# Side-chain replacements in a minibinder against aldoketomutase

Target, aldoketomutase: MPLIHTCYRIFEIERSVKFYEALGFEEVRRAPIRDEAINVFMNMPGDEGDGGPRLELTYNVGRDEPYDIGTGYGHIAITASDLDATLGRLAEQGIAPEKAPYRVREGGSRLCFVRDPDGYRIEIIEKVGPA

Starting design of the binder: SPEEAEFRDAAYLVRLHAKALSKIIKKIEESGEYPAEDLDQARRIAEEYLAFTRNFLEAIKRVQ

Here is the predicted structure of the unmutated complex.
Amino acid sequence: MPLIHTCYRIFEIERSVKFYEALGFEEVRRAPIRDEAINVFMNMPGDEGDGGPRLELTYNVGRDEPYDIGTGYGHIAITASDLDATLGRLAEQGIAPEKAPYRVREGGSRLCFVRDPDGYRIEIIEKVGPA
Amino acid sequence: SPEEAEFRDAAYLVRLHAKALSKIIKKIEESGEYPAEDLDQARRIAEEYLAFTRNFLEAIKRVQ
């Protein structure tokens, strides 16, 4: 039984959708929750066949302050086949990684961390194939 | 060396944002208009570019 989704509370819908699309996510649907919230569901390619979506973005109606993530949150991780291309798409939104891509060990995969528009950290690990 | 690695990392971020800035400027020029969304995008990229360029100048000093 797979993990269904991680939920993030977001301040603005289109800003977050644009960010996750640059990472390779695709919006699957939006669902209102009465008059209180809107859930936006997003998947990575390849997740559609196993009952996705993997990412739930919750917009709460009427909120006028950004969220405080706190000190205990970590991150989620994704893979990218071309890290430079991914970071290029984020740069077009004015978003930079915390540091330039690096390897934890010599010969290992390149990785970096980015923050989404609400401050949630995302680890991006380059995986250069195989298919 | 640590200083050469810092130079490489700083240069990477400068080049990345310089390319993004050039692309949005070209889009605005080709349209012949000044859409607010595109100007806001250009401003956000330029702010990052400025910050990374300042960091790059420090990296130059340290590698010399």

All structures and binding outcomes here were computed predictions, not laboratory measurements.

## Step 1: Ile45→Val

Ile45→Val, in the binder's second helix, was predicted to be damaging. Ile45 had rested against target Glu92, whereas the variant could not be placed on the target with confidence. Valine keeps isoleucine's branching but is one carbon smaller, so it may have lacked the reach for this contact. The starting design was kept.

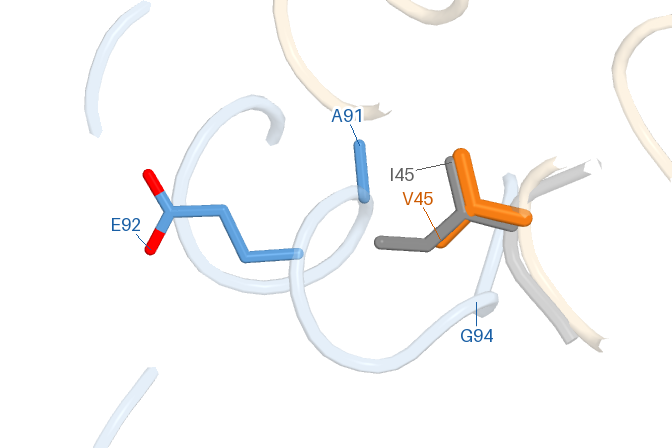
Ile45→Val overlaid on the earlier pose, with the old side chain gray, the new one orange, and target Ala91, Glu92 and Gly94 blue. Here and below, any dashes link polar atoms that lie close in one sampled model; the text goes by what most predictions agree on, which may be fewer bonds.

## Step 2: Leu13→Glu, Leu16→Gln, Glu37→Lys

Leu13→Glu and Leu16→Gln in the first helix, with Glu37→Lys in the second, were predicted to be severely damaging and were dropped. Leu13 had covered target Pro97 and Ala100, and Leu16 target Leu87, Gly88 and Ala91, while Glu37 had only grazed target Lys18. No reliable binding mode remained. Polar groups probably suited this nonpolar patch poorly, though no replacement was tested alone.

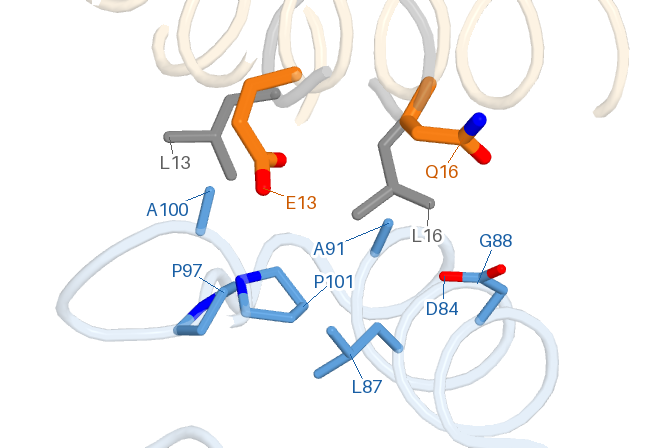
Leu13→Glu and Leu16→Gln overlaid on the earlier pose, near target Leu87, Gly88, Ala91, Pro97 and Ala100.

## Step 3: Ala51→Lys

In the second helix, Ala51→Lys was predicted to be highly advantageous, giving a new best design so far. Neither the alanine nor the lysine touched the target consistently, so the contacts did not explain the gain. One possibility is that the added positive charge complemented the acidic target from a distance.

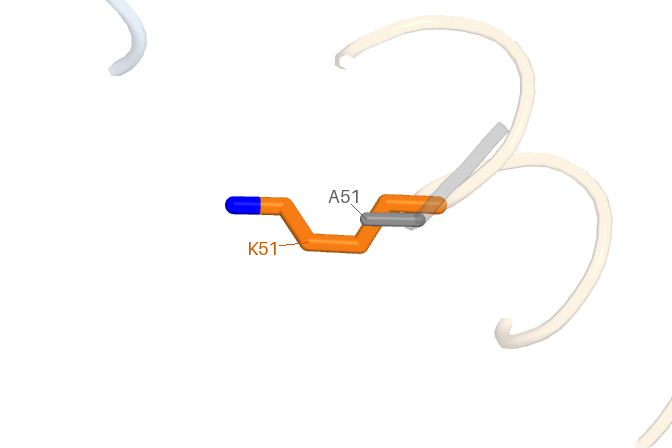
Ala51→Lys, with no target residue near enough to be drawn.

## Step 4: Ala5→Glu, Asp9→Ala, Tyr12→Thr

The first-helix combination Ala5→Glu, Asp9→Ala and Tyr12→Thr was predicted to be very damaging and was not retained. Tyr12 had hydrogen-bonded to target Asp84 and lain against target Leu87 and Pro101. Asp9 had met target Ala100, and Ala5 had no regular partner. The variant's placement was uncertain. Losing the broad tyrosine ring may have mattered, but its effect could not be separated from the others.

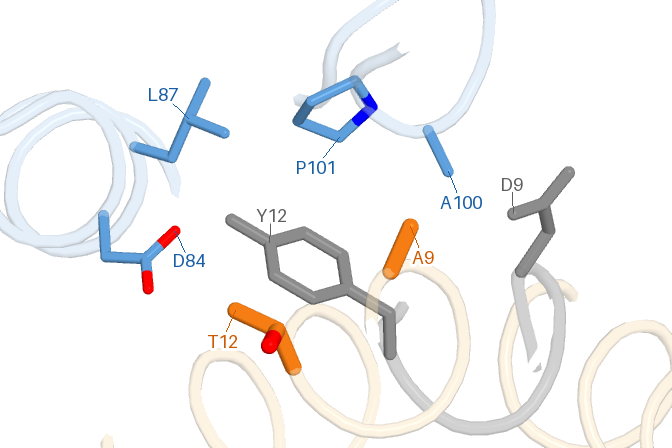
Tyr12→Thr and Asp9→Ala with target Asp84, Leu87, Ala100 and Pro101.

## Step 5: Gln41→Ile

Gln41→Ile, in the second helix, was predicted to be tolerated, and the best design so far stayed unchanged. Glutamine's amide had hydrogen-bonded to the backbone of target Glu92, a residue the nonpolar isoleucine merely brushed. Binder Glu48 also lost its contact with target Gly94. The hydrogen bond thus appeared dispensable in this setting.

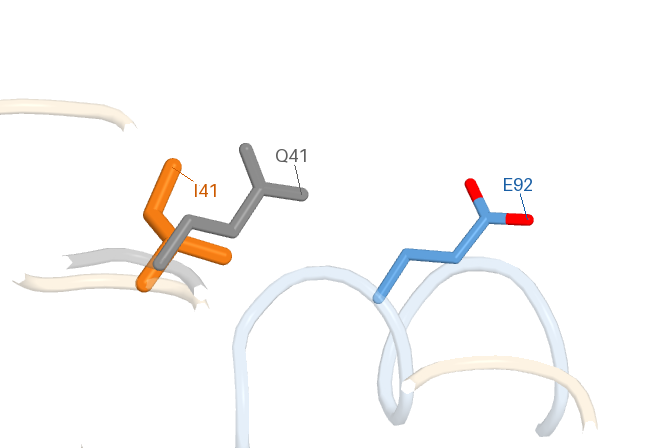
Gln41→Ile beside target Glu92.

## Step 6: Tyr12→Arg, Lys23→Tyr, Ile45→Arg

A strongly damaging effect was predicted for Tyr12→Arg and Lys23→Tyr in the first helix plus Ile45→Arg in the second. Lys23 had formed a salt bridge with target Glu92, which Ile45 also touched, and Tyr12 had spanned target Asp84, Leu87 and Pro101. The variant had no dependable pose and was discarded. Removing a charge pair and putting charges at two packing positions could each have contributed.

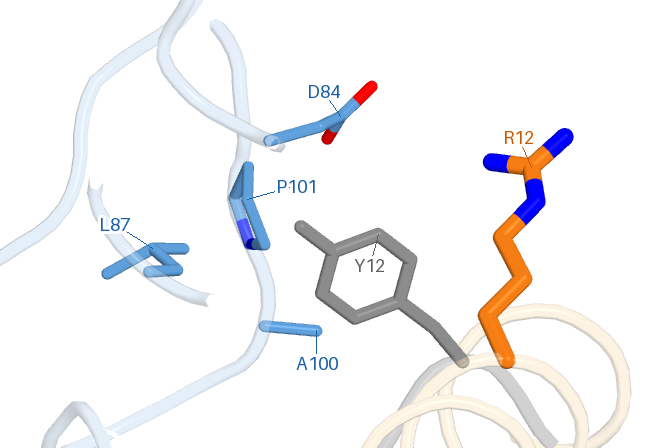
Tyr12→Arg overlaid on the earlier pose, near target Asp84, Leu87, Ala100 and Pro101.

## Step 7: His17→Trp

The first-helix replacement His17→Trp was predicted to be damaging, so histidine stayed. His17 had sat against target Ala91 and Ala96, and tryptophan added target Gly94 and Ile95. However, binder Leu13, Glu48 and Phe52 lost their contacts with target Pro97, Gly94 and Ala96, respectively. The larger ring seemed to gain its own contacts at its neighbours' expense.

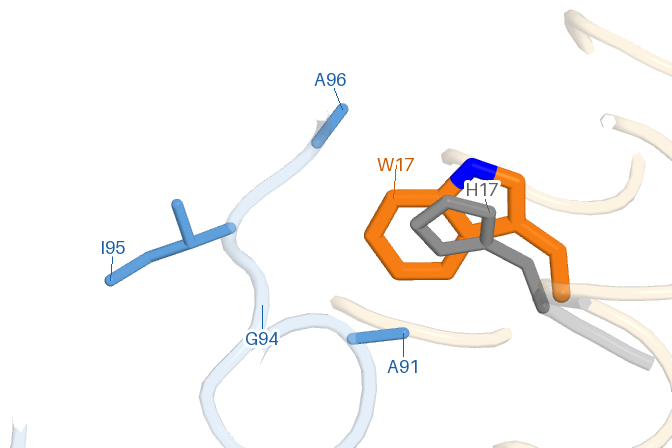
His17→Trp with target Ala91, Gly94, Ile95 and Ala96.

## Step 8: His17→Ile, Ile45→Tyr

Pairing His17→Ile with Ile45→Tyr, one in each helix, was predicted to be severely damaging, and neither was kept. His17 had contacted target Ala91 and Ala96, and Ile45 target Glu92, but the new complex was too uncertain to interpret. A branched side chain in place of a flat ring, and the reverse, may have fitted poorly where the target's helix runs into a loop.

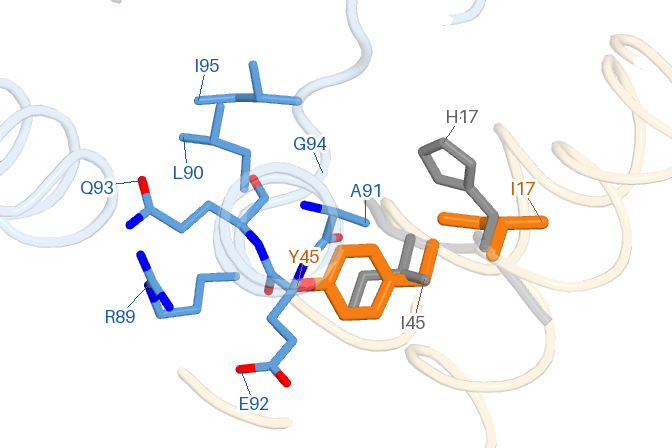
Ile45→Tyr and His17→Ile overlaid on the earlier pose, along target Arg89 to Ile95.

## Step 9: Tyr12→Phe, His17→Val

Tyr12→Phe and His17→Val, both in the first helix, were predicted to be damaging and were set aside. Phenylalanine lay against target Leu87, Ala100 and Pro101 but lacked the hydroxyl that had bonded to target Asp84. Valine lost histidine's contact with target Ala91 and scarcely reached target Ala96. Either loss could have accounted for the result.

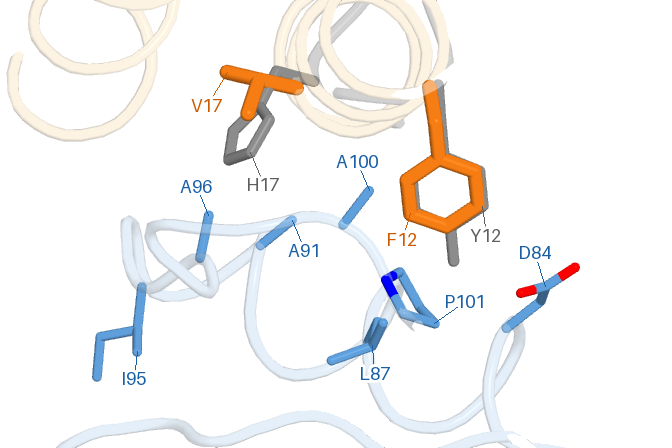
Tyr12→Phe and His17→Val with target Asp84, Leu87, Ala91, Ala96, Ala100 and Pro101.

## Step 10: Glu48→Arg

On its own, Glu48→Arg in the second helix was predicted to be highly damaging and was rejected. Glu48 had leaned on target Gly94, and with arginine no confident arrangement emerged. Because glycine has no side chain, a partner can approach its backbone closely. The longer arginine may have crowded that approach, although the charge reversal could also have mattered.

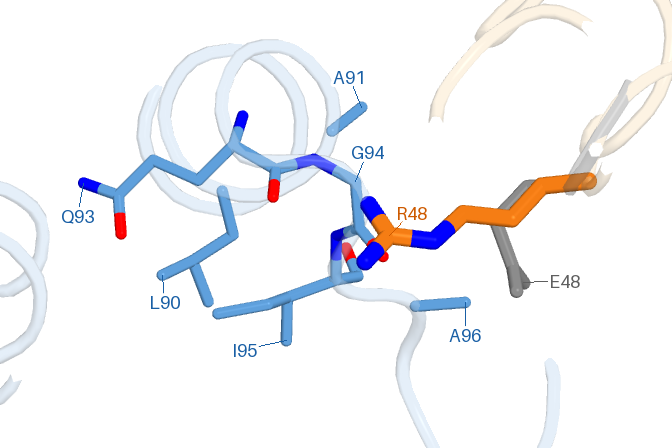
Glu48→Arg overlaid on the earlier pose, near target Gln93, Gly94, Ile95 and Ala96.

## Step 11: Tyr12→Trp, Leu13→Tyr, Ile45→Thr

Together, Tyr12→Trp and Leu13→Tyr in the first helix and Ile45→Thr in the second were predicted to be very damaging. Tyr12 and Leu13 had covered target Leu87, Pro97, Ala100 and Pro101 between them, while Ile45 had met target Glu92. The variant could not be positioned reliably and was dropped. Crowding by two enlarged neighbours and weaker packing by the small, polar threonine were both plausible causes.

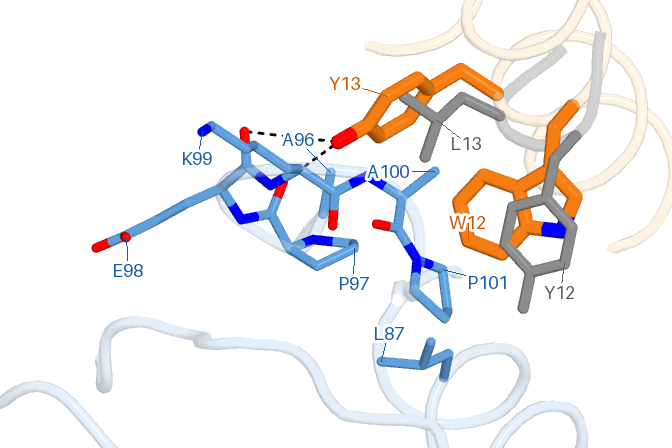
Tyr12→Trp and Leu13→Tyr with target Leu87 and Ala96 to Pro101.

## Step 12: Ala5→Glu, Asp9→Ala, Asn55→Asp

Ala5→Glu and Asp9→Ala in the first helix, with Asn55→Asp in the second, were predicted to be advantageous, and all three were carried forward. Binder positions 5 and 55 had no consistent target contact before or after, and Ala9 only skimmed target Ala100, where Asp9 had rested. The contacts did not account for the gain. Alanine's preference for helices might have helped, but it was not tested separately.

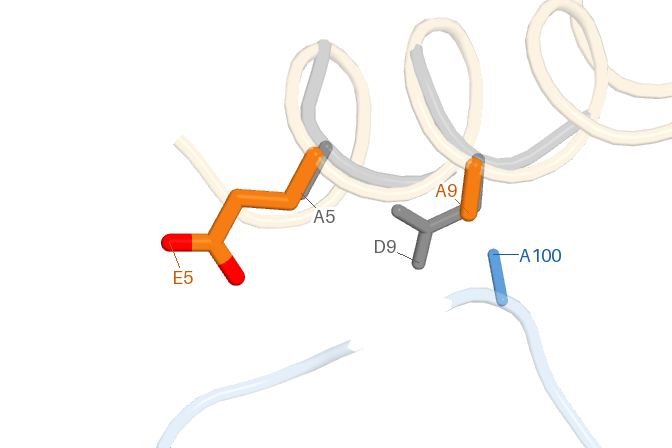
Asp9→Ala and Ala5→Glu with target Ala100.

## Step 13: Leu16→Glu, Arg44→Gly, Phe52→Leu

Combining Leu16→Glu in the first helix with Arg44→Gly and Phe52→Leu in the second was predicted to be severely damaging, so none was kept. Leu16 had covered target Leu87, Gly88 and Ala91, whereas glutamate only brushed target Asp84, Gly88 and Ala91. Binder position 44 remained marginal, and position 52 still met target Ala96. Binder Glu48 gained that same partner, while Lys23 stopped packing against target Glu92. A carboxylate facing a nonpolar patch was a likely liability, and glycine may have loosened the helix.

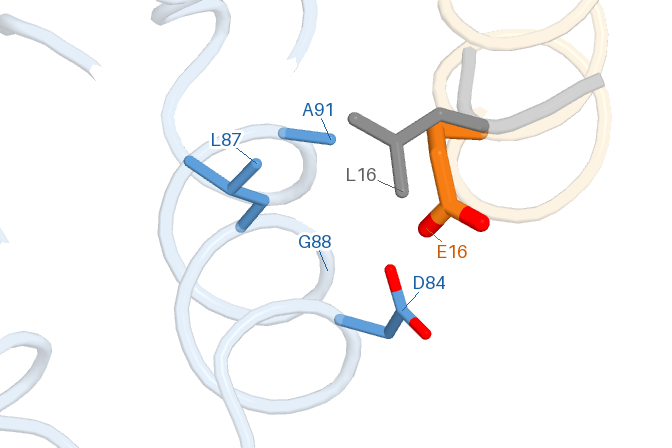
Leu16→Glu with target Asp84, Leu87, Gly88 and Ala91.

## Step 14: Tyr12→Thr, Phe52→Val

An advantageous effect was predicted for Tyr12→Thr in the first helix with Phe52→Val in the second, and both joined the best design so far. Where the aromatic rings had packed, Thr12 only grazed target Asp84 and Val52 target Ala96. Binder Leu16 and Lys23 also lost packing against target Ala91 and Glu92, respectively. However, binder Glu5 gained a salt bridge with target Arg103, perhaps because smaller side chains let the binder settle differently.

All three replacements from step 4 were now present, this time alongside Val52 and Asp55. Their effect apparently depended on the surrounding sequence.

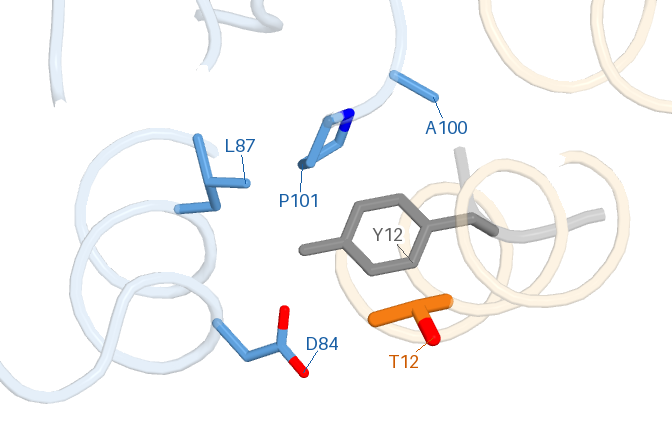
Tyr12→Thr with target Asp84, Leu87, Ala100 and Pro101.

## Step 15: Leu16→Asn, Val52→Ile

Leu16→Asn and Val52→Ile, one per helix, were predicted to be strongly damaging and were discarded. Asparagine kept leucine's contact with target Gly88 but lost target Leu87. Ile52 gained packing against target Ala96, and binder Thr12 against target Asp84. As in steps 2 and 13, a polar residue at position 16 accompanied a large setback, suggesting a need for hydrophobic contact there.

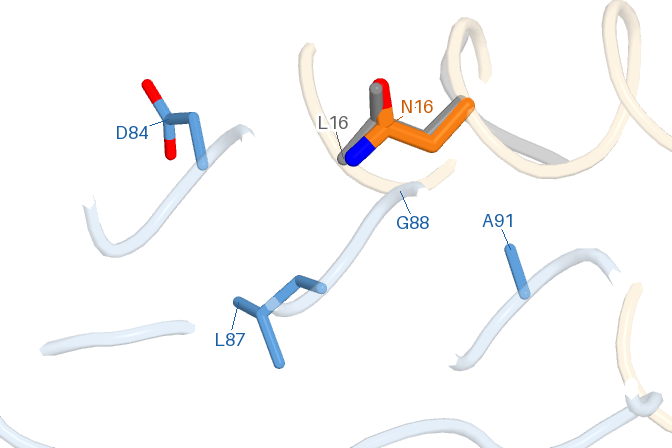
Leu16→Asn with target Asp84, Leu87, Gly88 and Ala91.

## Step 16: His17→Met, Ala20→His, Arg44→Glu

His17→Met and Ala20→His in the first helix, plus Arg44→Glu in the second, were predicted to be highly damaging and were not adopted. His17 had lain against target Ala91 and Ala96, Ala20 against target Ala91 and Glu92, and Arg44 had hydrogen-bonded to the backbone of target Gln93. No trustworthy pose remained. Histidine may have been too large for alanine's space, and glutamate cannot donate a hydrogen bond as arginine does.

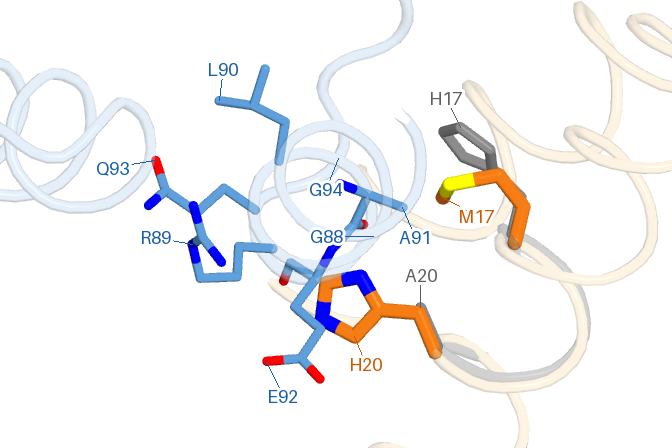
Ala20→His and His17→Met overlaid on the earlier pose, along target Gly88 to Gly94.

## Step 17: Tyr34→Val, Glu48→Ala

Tyr34→Val in the binder's loop and Glu48→Ala in its second helix were predicted to be advantageous, and both were retained. Position 34 had no regular target partner in either form. Ala48 kept glutamate's contact with target Gly94 but not Ala96, and binder Lys51 gained hydrogen bonds to the backbone of target Pro97 and Glu98. Removing a nearby negative charge may have freed the lysine to reach the target, though a contribution from Val34 could not be excluded.

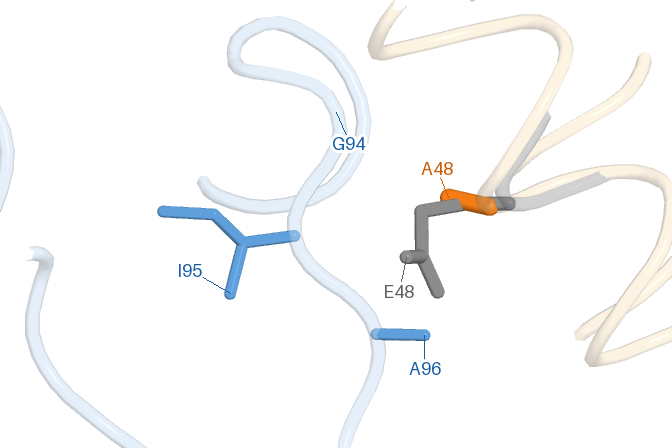
Glu48→Ala with target Gly94, Ile95 and Ala96.

## Step 18: Glu5→Met, Gln41→Met

Glu5→Met in the first helix and Gln41→Met in the second were predicted to be tolerated, leaving the best design so far as it was. The salt bridge from Glu5 to target Arg103 disappeared, and Met5 found no steady partner. Met41 exchanged a hydrogen bond to the backbone of target Glu92 for packing against target Gln93, whose backbone lost its bond to binder Arg44. These polar links seemed dispensable, unless the new packing offset their loss.

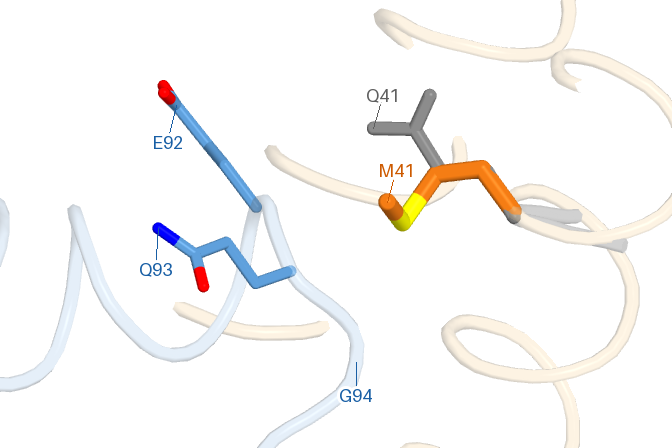
Gln41→Met with target Glu92, Gln93 and Gly94.

## The overall best design

The variant from step 17 ranked highest: SPEEEEFRAAATLVRLHAKALSKIIKKIEESGEVPAEDLDQARRIAEAYLKVTRDFLEAIKRVQ

It carried Ala5→Glu, Asp9→Ala, Tyr12→Thr, Tyr34→Val, Glu48→Ala, Ala51→Lys, Phe52→Val and Asn55→Asp. Its predicted binding was far better than the starting design's, and its interface was modelled with confidence.

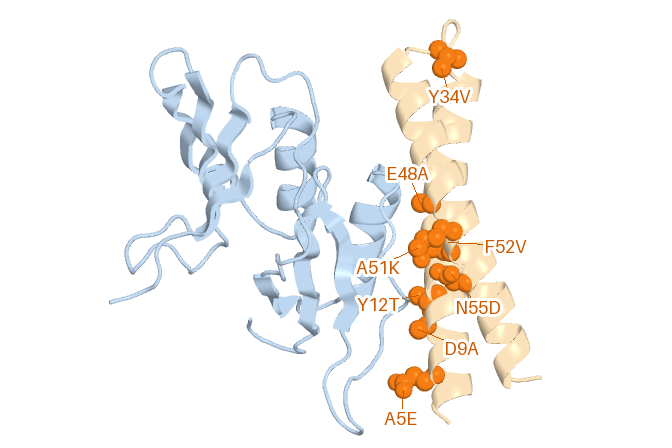
The whole final complex, with the target pale blue, the binder pale orange and side chains that differ from the start as orange spheres.

## What this target wanted from a binder

The predictions favored a closely fitted, largely nonpolar centre. Binder Leu13 and Leu16 covered target Leu87, Gly88, Pro97 and Ala100, while His17 and the small Ala20 met target Ala91. Binder Ile45 lay against target Glu92 and Gly94. Size appeared to matter in both directions, since tryptophan at 17 and valine at 45 were each damaging alone.

Around this centre, the predictions favored lysine at binder position 51, the only replacement advantageous by itself, which eventually reached the backbone of the target's loop. Smaller residues at binder positions 9, 12, 48 and 52 did well in particular combinations. Binder Lys23 paired with target Glu92, while the polar links made by binder Glu5, Gln41 and Arg44 appeared replaceable.

The predictions disfavored arginine at binder position 48, as well as combinations that put polar residues at 13 or 16, a larger residue at 20, or bulky or polar residues at 45. Added contacts were no guarantee of a better design, so a replacement was best judged by what happened to its neighbours too.